# Reading a nanobody interface on RidA, mutation by mutation

The surface this nanobody covers on the enamine deaminase RidA, from Sphingomonadales, is mostly loop: a proline-rich stretch near the N-terminus and a second stretch rich in glycine and proline, bordered by helix.

Target sequence: MRSILCPDATPPHGHYAHAVVHGGVVYLSGILGNGAGVEGAPPPPVDAQAAYCLDQIAHILAASGSALDHVLKLSVHVADLADWPRIDALCRDRFGAHRPARIVVPCGGGLRLGSRIEMDAIAACIAPPMLLEK

Starting nanobody: QVQLVESGGGLVQAGGSLRLSCAASGSTSSIYSMGWYRQAPGKERELVAAISRSGSRTYYADSVKGRFTISRDNAKNTVYLQMNSLKPEDTAVYYCAASSSPTYTLYWGQGTQVTVSS

This is the structural model for those sequences.
């Protein structure tokens, strides 16, 4: 089991890693959309927050030996379901032909730091050639 | 505590350039994200650009992409906003903002006026 701390992502503000890799699978921690701006200040628009979440997922996956086209499960937490059509359109743009399993959860109590969105993912590692496993 | 001091504002003709600076002092080791907000009269304060501690993450509002560049010098605890191809609609008070870790304490500068004449 391997813990991932990606130097290009916001440092964890608590007792967690950016991702954990085990058994050929990557488990990402949640990424808050407010991180697209200055944390605690008025956030950027939800489109920018969603783009940030997906870009950070891709970045952390690359550091973990994976990629967006290897995402198995995407979890999307939204402050307001009215934002979902815009978020969904961006997911289609970023994933292209790849279709991960997905859940969308409305968060009635809100998200930390005024975020409109938080995402996490579970992904498969990109398998190395068999000759390199030894 | 952190104090933020902006400089570099002023009056400039459309198409011109300005460089804003924001110097941080005090407990600066806790600062993570920094950015620039602006507020025109009668409007809400809006995010213009943001930058992470390492500089690896940046954000730009659509209205300024390609014209404005945010950068950061951690040795000087200073963030910059290079504003090129300025338009009259860029006229506003520009505020520096910083967020600390792990408390997410938010700090603001006093603001600097940018006026772009046509």
């Amino acid at each position: 089991m391997r813990s991932i701390l990606c130097p290009d992502a916001t440092p964890p503000h608590g007792h967690y890693a950016h991702a954990v890799v085990h058994g050929g699978v990557v488990y990402l921690s949640g990424i808050l959309g407010n991180g697209a701006g200055v944390e605690g200040a008025p956030p950027p628009p939800v489109d920018a927050q969603a783009a940030y979440c997906l870009d950070q997922i891709a970045h952390i996956l690359a550091a973990s030996g994976s990629a967006l086209d290897h995402v198995l499960k995407l979890s999307v937490h939204v402050a307001d379901l009215a934002d979902w059509p815009r978020i969904d359109a961006l997911c289609r743009d970023r994933f292209g032909a790849h279709r991960p399993a997905r859940i969308v959860v409305p968060c009635g109590g809100g998200l930390r730091l005024g975020s409109r969105i938080e995402m996490d993912a579970i992904a498969a590692c990109i398998a190395p050639p068999m000759l390199l496993e030894k | 505590q952190v104090q933020l001091v902006e400089s570099g504002g002023g009056l400039v003709q459309a198409g011109g350039s300005l460089r804003l600076s924001c110097a941080a002092s005090g407990s600066t080791s806790s600062i993570y994200s920094m950015g620039w907000y602006r507020q025109a009269p009668g409007k809400e304060r809006e995010l213009v650009a943001a930058i992470s501690r390492s500089g690896s993450r940046t954000y730009y509002a659509d209205s300024v992409k390609g014209r404005f560049t945010i950068s950061r010098d951690n040795a000087k605890n200073t963030v910059y906003l290079q504003m090129n191809s300025l338009k009259p609609e860029d006229t506003a008070v520009y505020y520096c903002a910083a967020s600390s870790s792990p408390t997410y304490t938010l700090y603001w500068g006093q603001g600097t006026q940018v006026t772009v004449s046509s």

All structures and outcomes here come from a computational model, so real binding may differ. Numbering is sequential along each chain, with no antibody scheme applied. A script picks the mutations, and each mutant is built on and compared with the best design so far, which I call the reference.

## 1. Y32W, Y59L, P102V

Judged against the reference, the Y32W/Y59L/P102V mutant has a far looser predicted hold on the target. In the reference, CDR1's Y32 lies against target T10 and P11 and hydrogen bonds to the T10 backbone. CDR2's Y59 rests on target P44 and A48, while CDR3's P102 only grazes target H13. The mutant has no reliable pose, so its contacts are unknown and no single mutation can be blamed.

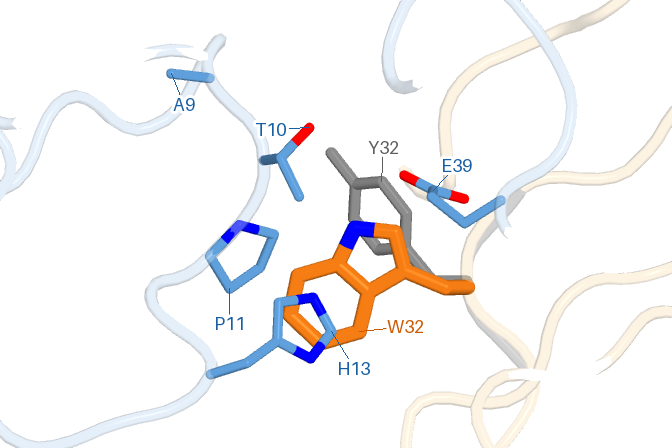
Y32W laid onto the reference pose near target T10, P11 and H13, with the old side chain gray, the new one orange and target residues blue. Throughout, dashed lines are the polar contacts of just the one model drawn; a bond that most other predictions lack is treated as absent in the text.

## 2. G35V, R57N, A97I

For G35V/R57N/A97I, predicted affinity is sharply down. Binder G35 (CDR1) and A97 (CDR3) both start out just brushing target V38, and R57 (CDR2) leans on target Y52. The model cannot place this mutant with confidence. Branched side chains at both small positions may crowd V38, although the shortened residue 57 could also contribute.

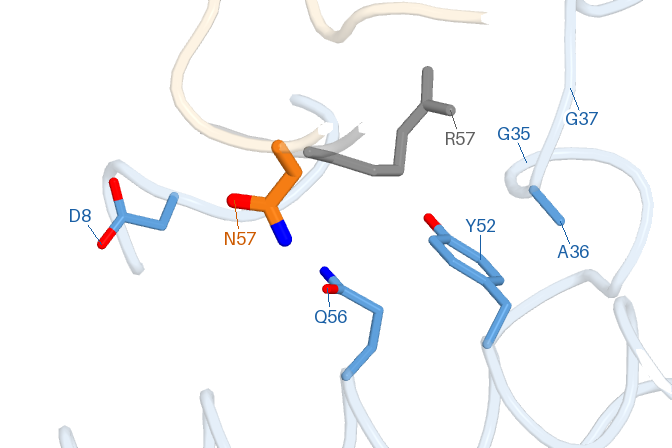
R57N overlaid on the reference pose, with target A36, G37 and Y52.

## 3. Y32S, M34D, S101T

I'd flag Y32S/M34D/S101T as probably much weaker than the reference in the model. Serine removes the ring that covers target T10 and P11. Binder M34, in CDR1, hardly meets target V38, but this position usually faces the nanobody's core, where aspartate would be costly. CDR3's S101 has no lasting contact. With no dependable pose, these effects cannot be separated.

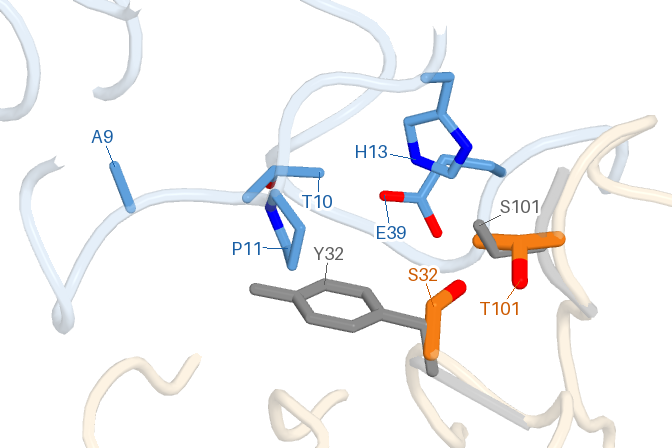
Y32S and S101T on the reference pose, beside target T10, P11 and H13.

## 4. S101R

S101R alone is predicted to grip far more loosely than the reference. The serine has no stable target partner, and the arginine mutant yields no trustworthy pose, so contacts don't explain the loss. A long, positive side chain may fit poorly here or disturb CDR3.

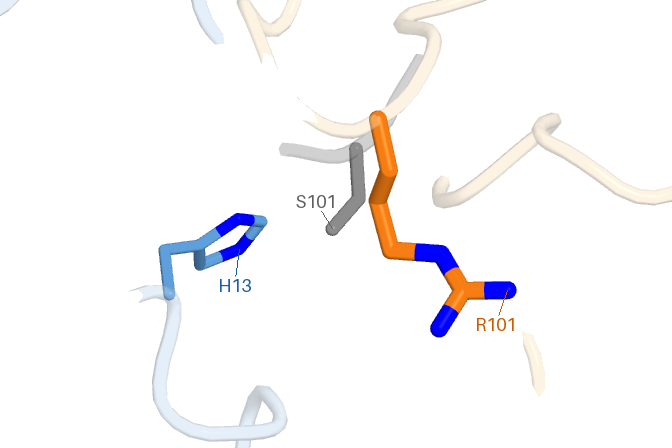
S101R superimposed on the reference pose near target H13.

## 5. S33I, S99I, L106I

Computed affinity drops steeply with S33I/S99I/L106I. In the reference, CDR1's S33 hydrogen bonds to target E39, CDR3's S99 touches that glutamate and bonds to its backbone, and CDR3's L106 sits against target A41. Isoleucine has no hydroxyl and is bulkier than serine, which plausibly suits this spot badly. No clear pose emerges to check that idea.

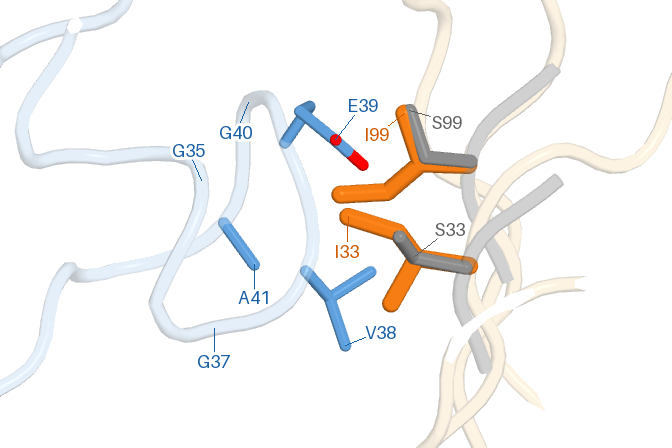
S33I and S99I set on the reference pose, with target V38, E39 and A41.

## 6. Y59E

Y59E gets flagged as a probably much weaker binder in the prediction. The tyrosine ring covers target P44 and A48, a nonpolar patch with nothing to offset a negative charge. The mutant has no convincing pose, but trading a broad ring for a carboxylate is a likely cause.

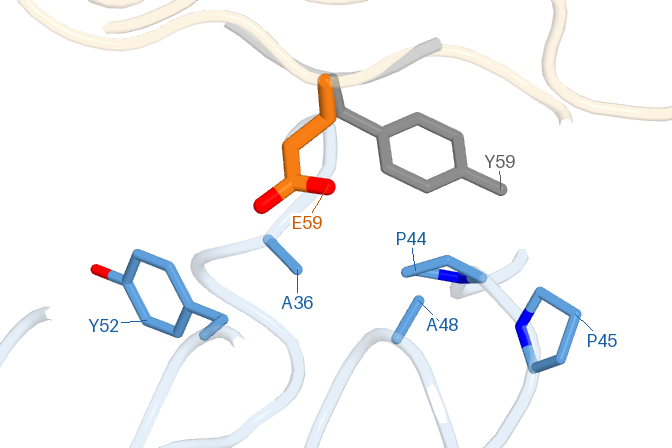
Y59E on the reference pose, facing target P44, P45 and A48.

## 7. L106H

Next to the reference, L106H has a much looser modelled hold. Leucine offers a nonpolar surface to the methyl group of target A41. Histidine is flatter and more polar, so it may match that surface poorly, though the model settles on no arrangement that would show this.

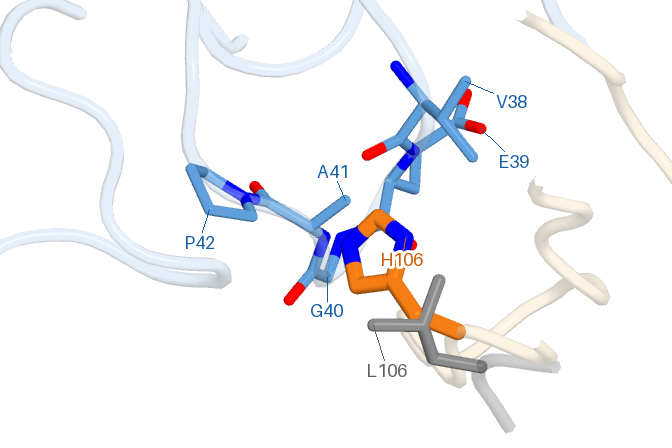
L106H overlaid on the reference pose near target G40, A41 and P42.

## 8. S33N, S101Y, L106F

The affinity prediction for S33N/S101Y/L106F is heavily down. Asparagine changes the reach of the group that bonds to target E39, tyrosine adds bulk where binder S101 has no regular contact, and phenylalanine replaces the leucine against target A41. Any of these could matter, and the predicted complex is too uncertain to say which.

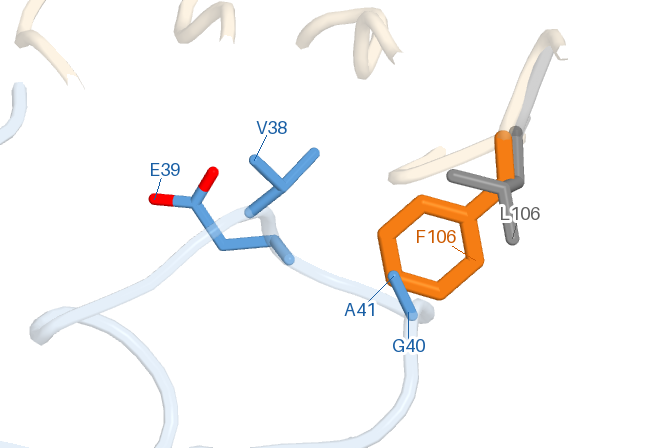
L106F placed on the reference pose, with target V38, E39, G40 and A41.

## 9. A50P, R57I, S101H

I'd flag A50P/R57I/S101H as probably tighter in the model, and it becomes the reference with all three mutations. In CDR2, P50 keeps the alanine's contact with target G37, while I57 gives up the arginine's contact with target Y52. H101 now rests against target P11 and H13, which serine did not.

Nearby, binder T58 touches target A36 and hydrogen bonds to its backbone, and binder S33 meets target V38. Binder Y32 loses its backbone bond to target T10. CDR2 may be seating better, but the gain belongs to the set as a whole.

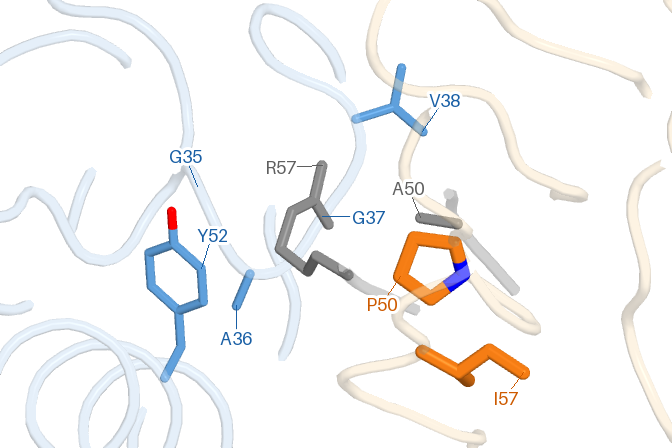
A50P and R57I, with target A36, G37, V38 and Y52.

## 10. Y59S

Against the new reference, Y59S is expected to hold far less firmly. Tyrosine spans target P44, P45 and A48, whereas serine leaves them and only skims target A36. The framework's Y37 loses target P42 and bonds to the backbone of target V38 instead. Binder A97 gains contact with V38 as S33 loses it. The ring seems to help position the wider interface.

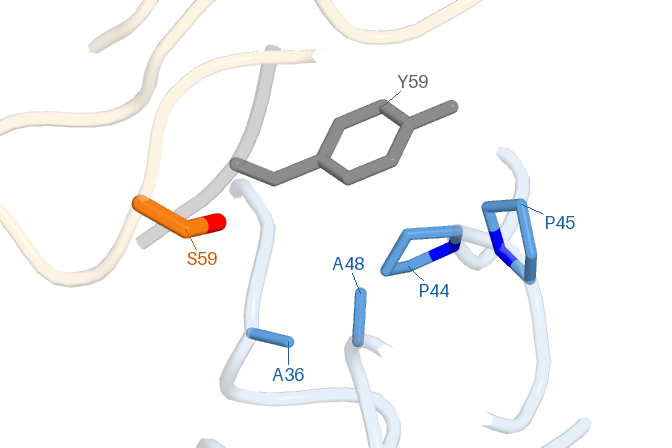
Y59S with target A36, P44, P45 and A48.

## 11. G35Y

Predicted affinity falls a long way with G35Y. Binder G35 lies at the edge of contact with target V38, and the tyrosine mutant cannot be placed reliably. The likely reading is that glycine leaves room for the target loop, which also fits the valine in mutant 2.

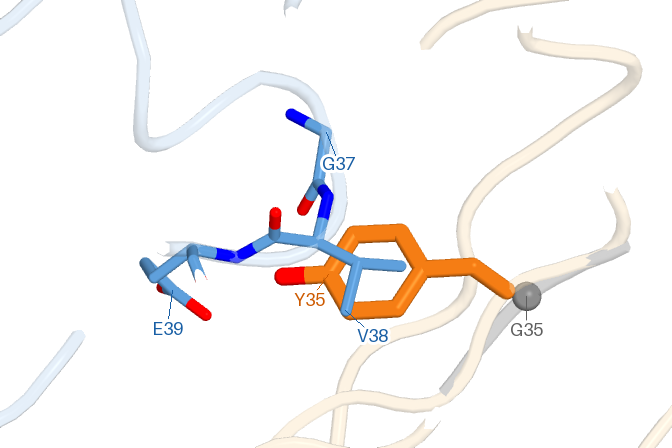
G35Y laid onto the reference pose near target G37, V38 and E39.

## 12. Y59I

Y59I is flagged as probably looser than the reference in the model. Isoleucine keeps target A48 but misses P44 and P45, and binder Y37 again swaps its backbone bond from target P42 to V38. The penalty is smaller than with serine, suggesting that nonpolar bulk does part of the job while the ring is needed to cover the prolines.

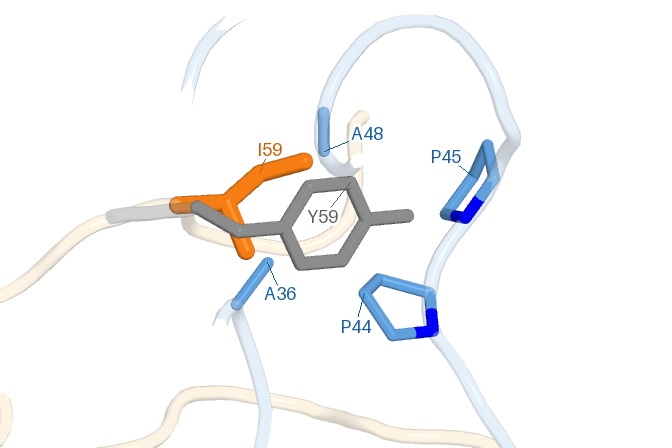
Y59I alongside target P44, P45 and A48.

## 13. H101E

The predicted hold of H101E is neither firmer nor looser than the reference's, so histidine stays. Glutamate drops the contacts with target P11 and H13 and brings a like charge close to target E39, while binder L106 picks up target G40. These contacts don't readily explain a tie, and they caution against crediting H101 alone for mutant 9.

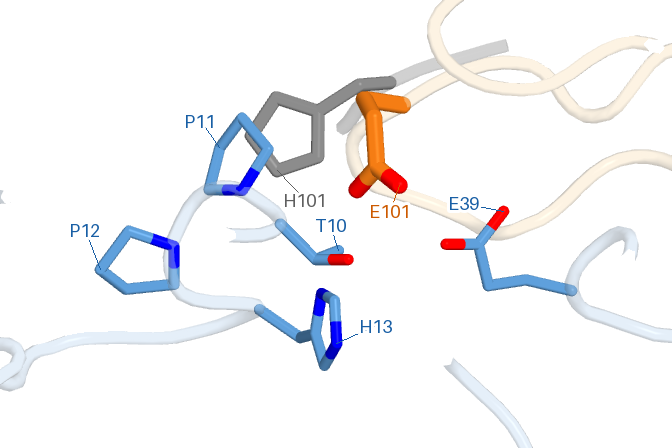
H101E with target P11, H13 and E39.

## 14. T58M, Y59M, A97V

Modelled affinity is down for T58M/Y59M/A97V. M58 still touches target A36 and Y52 but lacks threonine's bond to the A36 backbone. M59 reaches only target A48, and V97 now presses on target V38. Binder L106 gains target G40, but binder Y37, S99 and W108 lose their packing against V38, E39 and A41 respectively. Uncovering the prolines echoes Y59I, though the other mutations may share the cost.

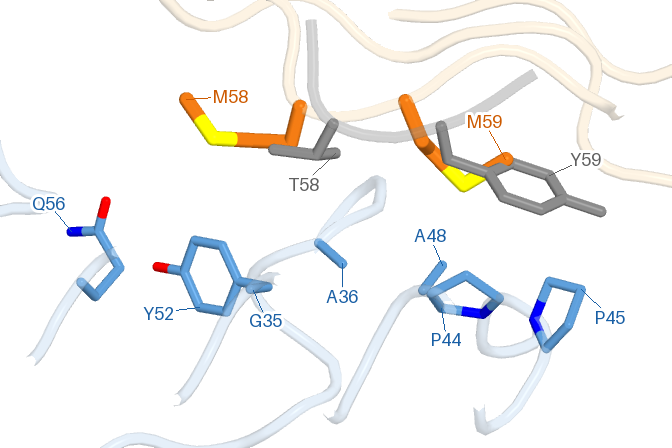
Y59M and T58M with target A36, P44, P45, A48 and Y52.

## 15. Y32H

I'd flag Y32H as probably indistinguishable from the reference in the prediction, and tyrosine is kept. Histidine stays against target P11 while letting go of T10. A smaller ring appears sufficient here, perhaps because the proline contact matters most.

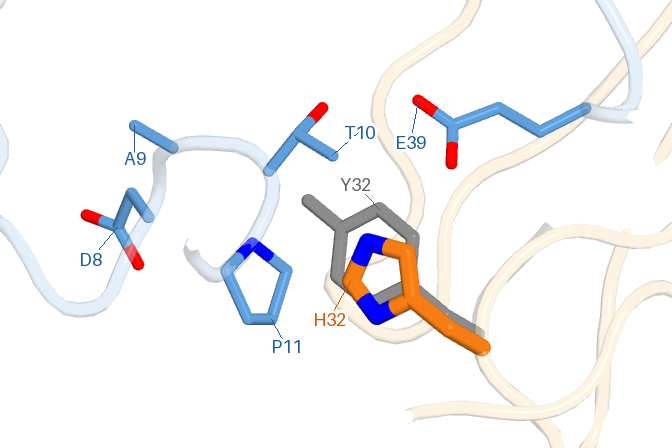
Y32H near target A9, T10 and P11.

## 16. G35I, S99D, Y104F

Compared with the reference, G35I/S99D/Y104F has a far looser computed grip. Isoleucine adds bulk beside target V38, and aspartate puts a negative charge where serine meets target E39 and its backbone. CDR3's Y104 touches and hydrogen bonds to target H13, and phenylalanine lacks its hydroxyl. No credible pose results, and the known sensitivity of binder position 35 means the loss cannot be pinned on the other two.

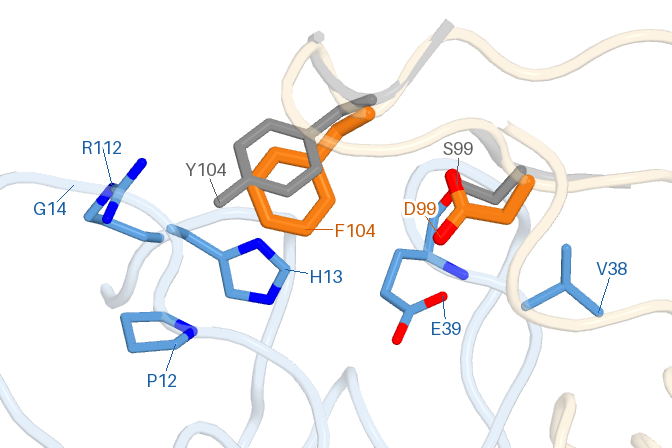
Y104F and S99D on the reference pose, with target H13, V38 and E39.

## 17. Y104L

Predicted affinity is up with Y104L, which becomes the reference. Leucine gives up the hydrogen bond to target H13 but keeps touching it, and also nestles against target E39 and L113. Binder Y32 gains target A9 and a bond to the backbone of target D8, and binder A97 closes on target V38.

Binder S33 and S99 both lose their hydrogen bonds to E39. The starting tyrosine also reached E39 and L113, so the benefit may come from a compact side chain letting the surrounding interface settle.

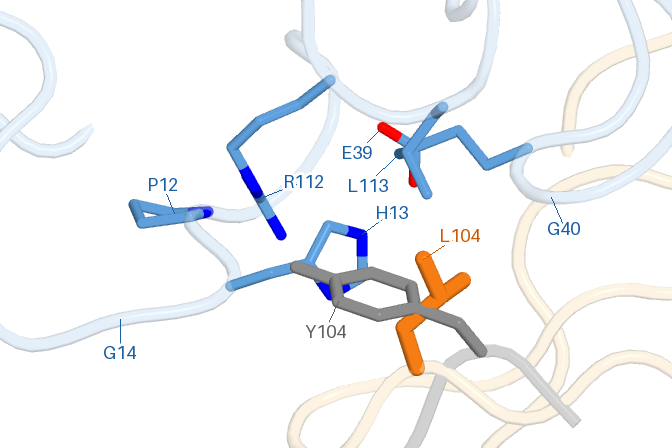
Y104L among target H13, E39 and L113.

## 18. P50A, S99G, P102E

P50A/S99G/P102E is flagged as probably far weaker than the reference in the model. Binder P50 sits on target G37, S99 contacts target E39, and P102 hydrogen bonds through its backbone to target H13. Removing two prolines and adding a glycine could make the loops floppier, but without a firm pose that remains a guess.

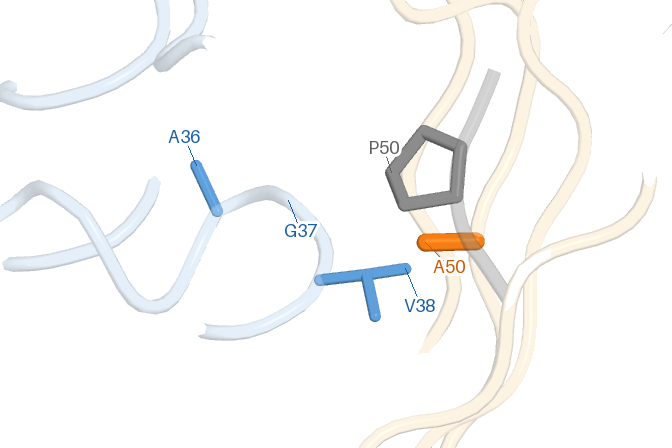
P50A overlaid on the reference pose beside target A36, G37 and V38.

## What this target wants from a binder

The best design is mutant 17, carrying A50P, R57I, S101H and Y104L. It has a confidently modelled interface and is predicted to bind far better than the start.

Final nanobody: QVQLVESGGGLVQAGGSLRLSCAASGSTSSIYSMGWYRQAPGKERELVAPISRSGSITYYADSVKGRFTISRDNAKNTVYLQMNSLKPEDTAVYYCAASSHPTLTLYWGQGTQVTVSS

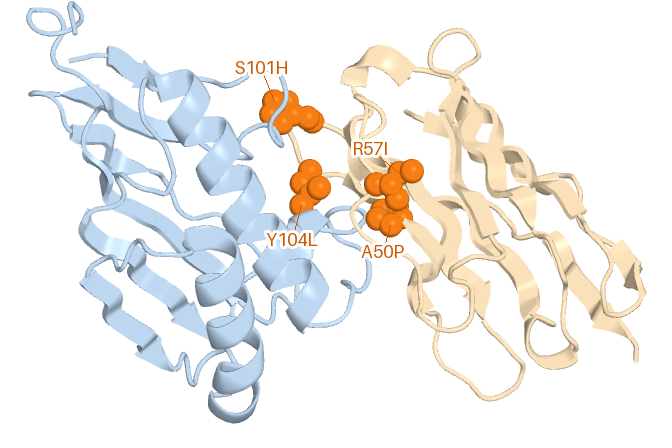
The final complex, with the target pale blue, the binder pale orange and side chains that differ from the start as orange spheres.

The predictions favor close, largely nonpolar packing on the target's loops, supported by hydrogen bonds to their backbone. Binder position 59 is the clearest case: tyrosine covers target P44, P45 and A48, and every replacement tried alone fares worse. Position 32 accepts tyrosine or histidine against target P11. Leucine is preferred to tyrosine at 104, among target H13, E39 and L113, and to histidine at 106, beside target G40 and A41.

In CDR2, the favored design has P50 on target G37 and T58 bonded to the backbone of target A36, though neither is tested alone. Framework residues Y37, L47 and W108, never mutated, cover target V38, A41, P42 and P44 between them. Binder S33 and S99 remain small beside target V38 and E39, and the best design manages without their hydrogen bonds to E39.

The predictions argue against bulk at binder position 35, a small or charged residue at 59, and arginine at 101, even though histidine and glutamate perform alike there.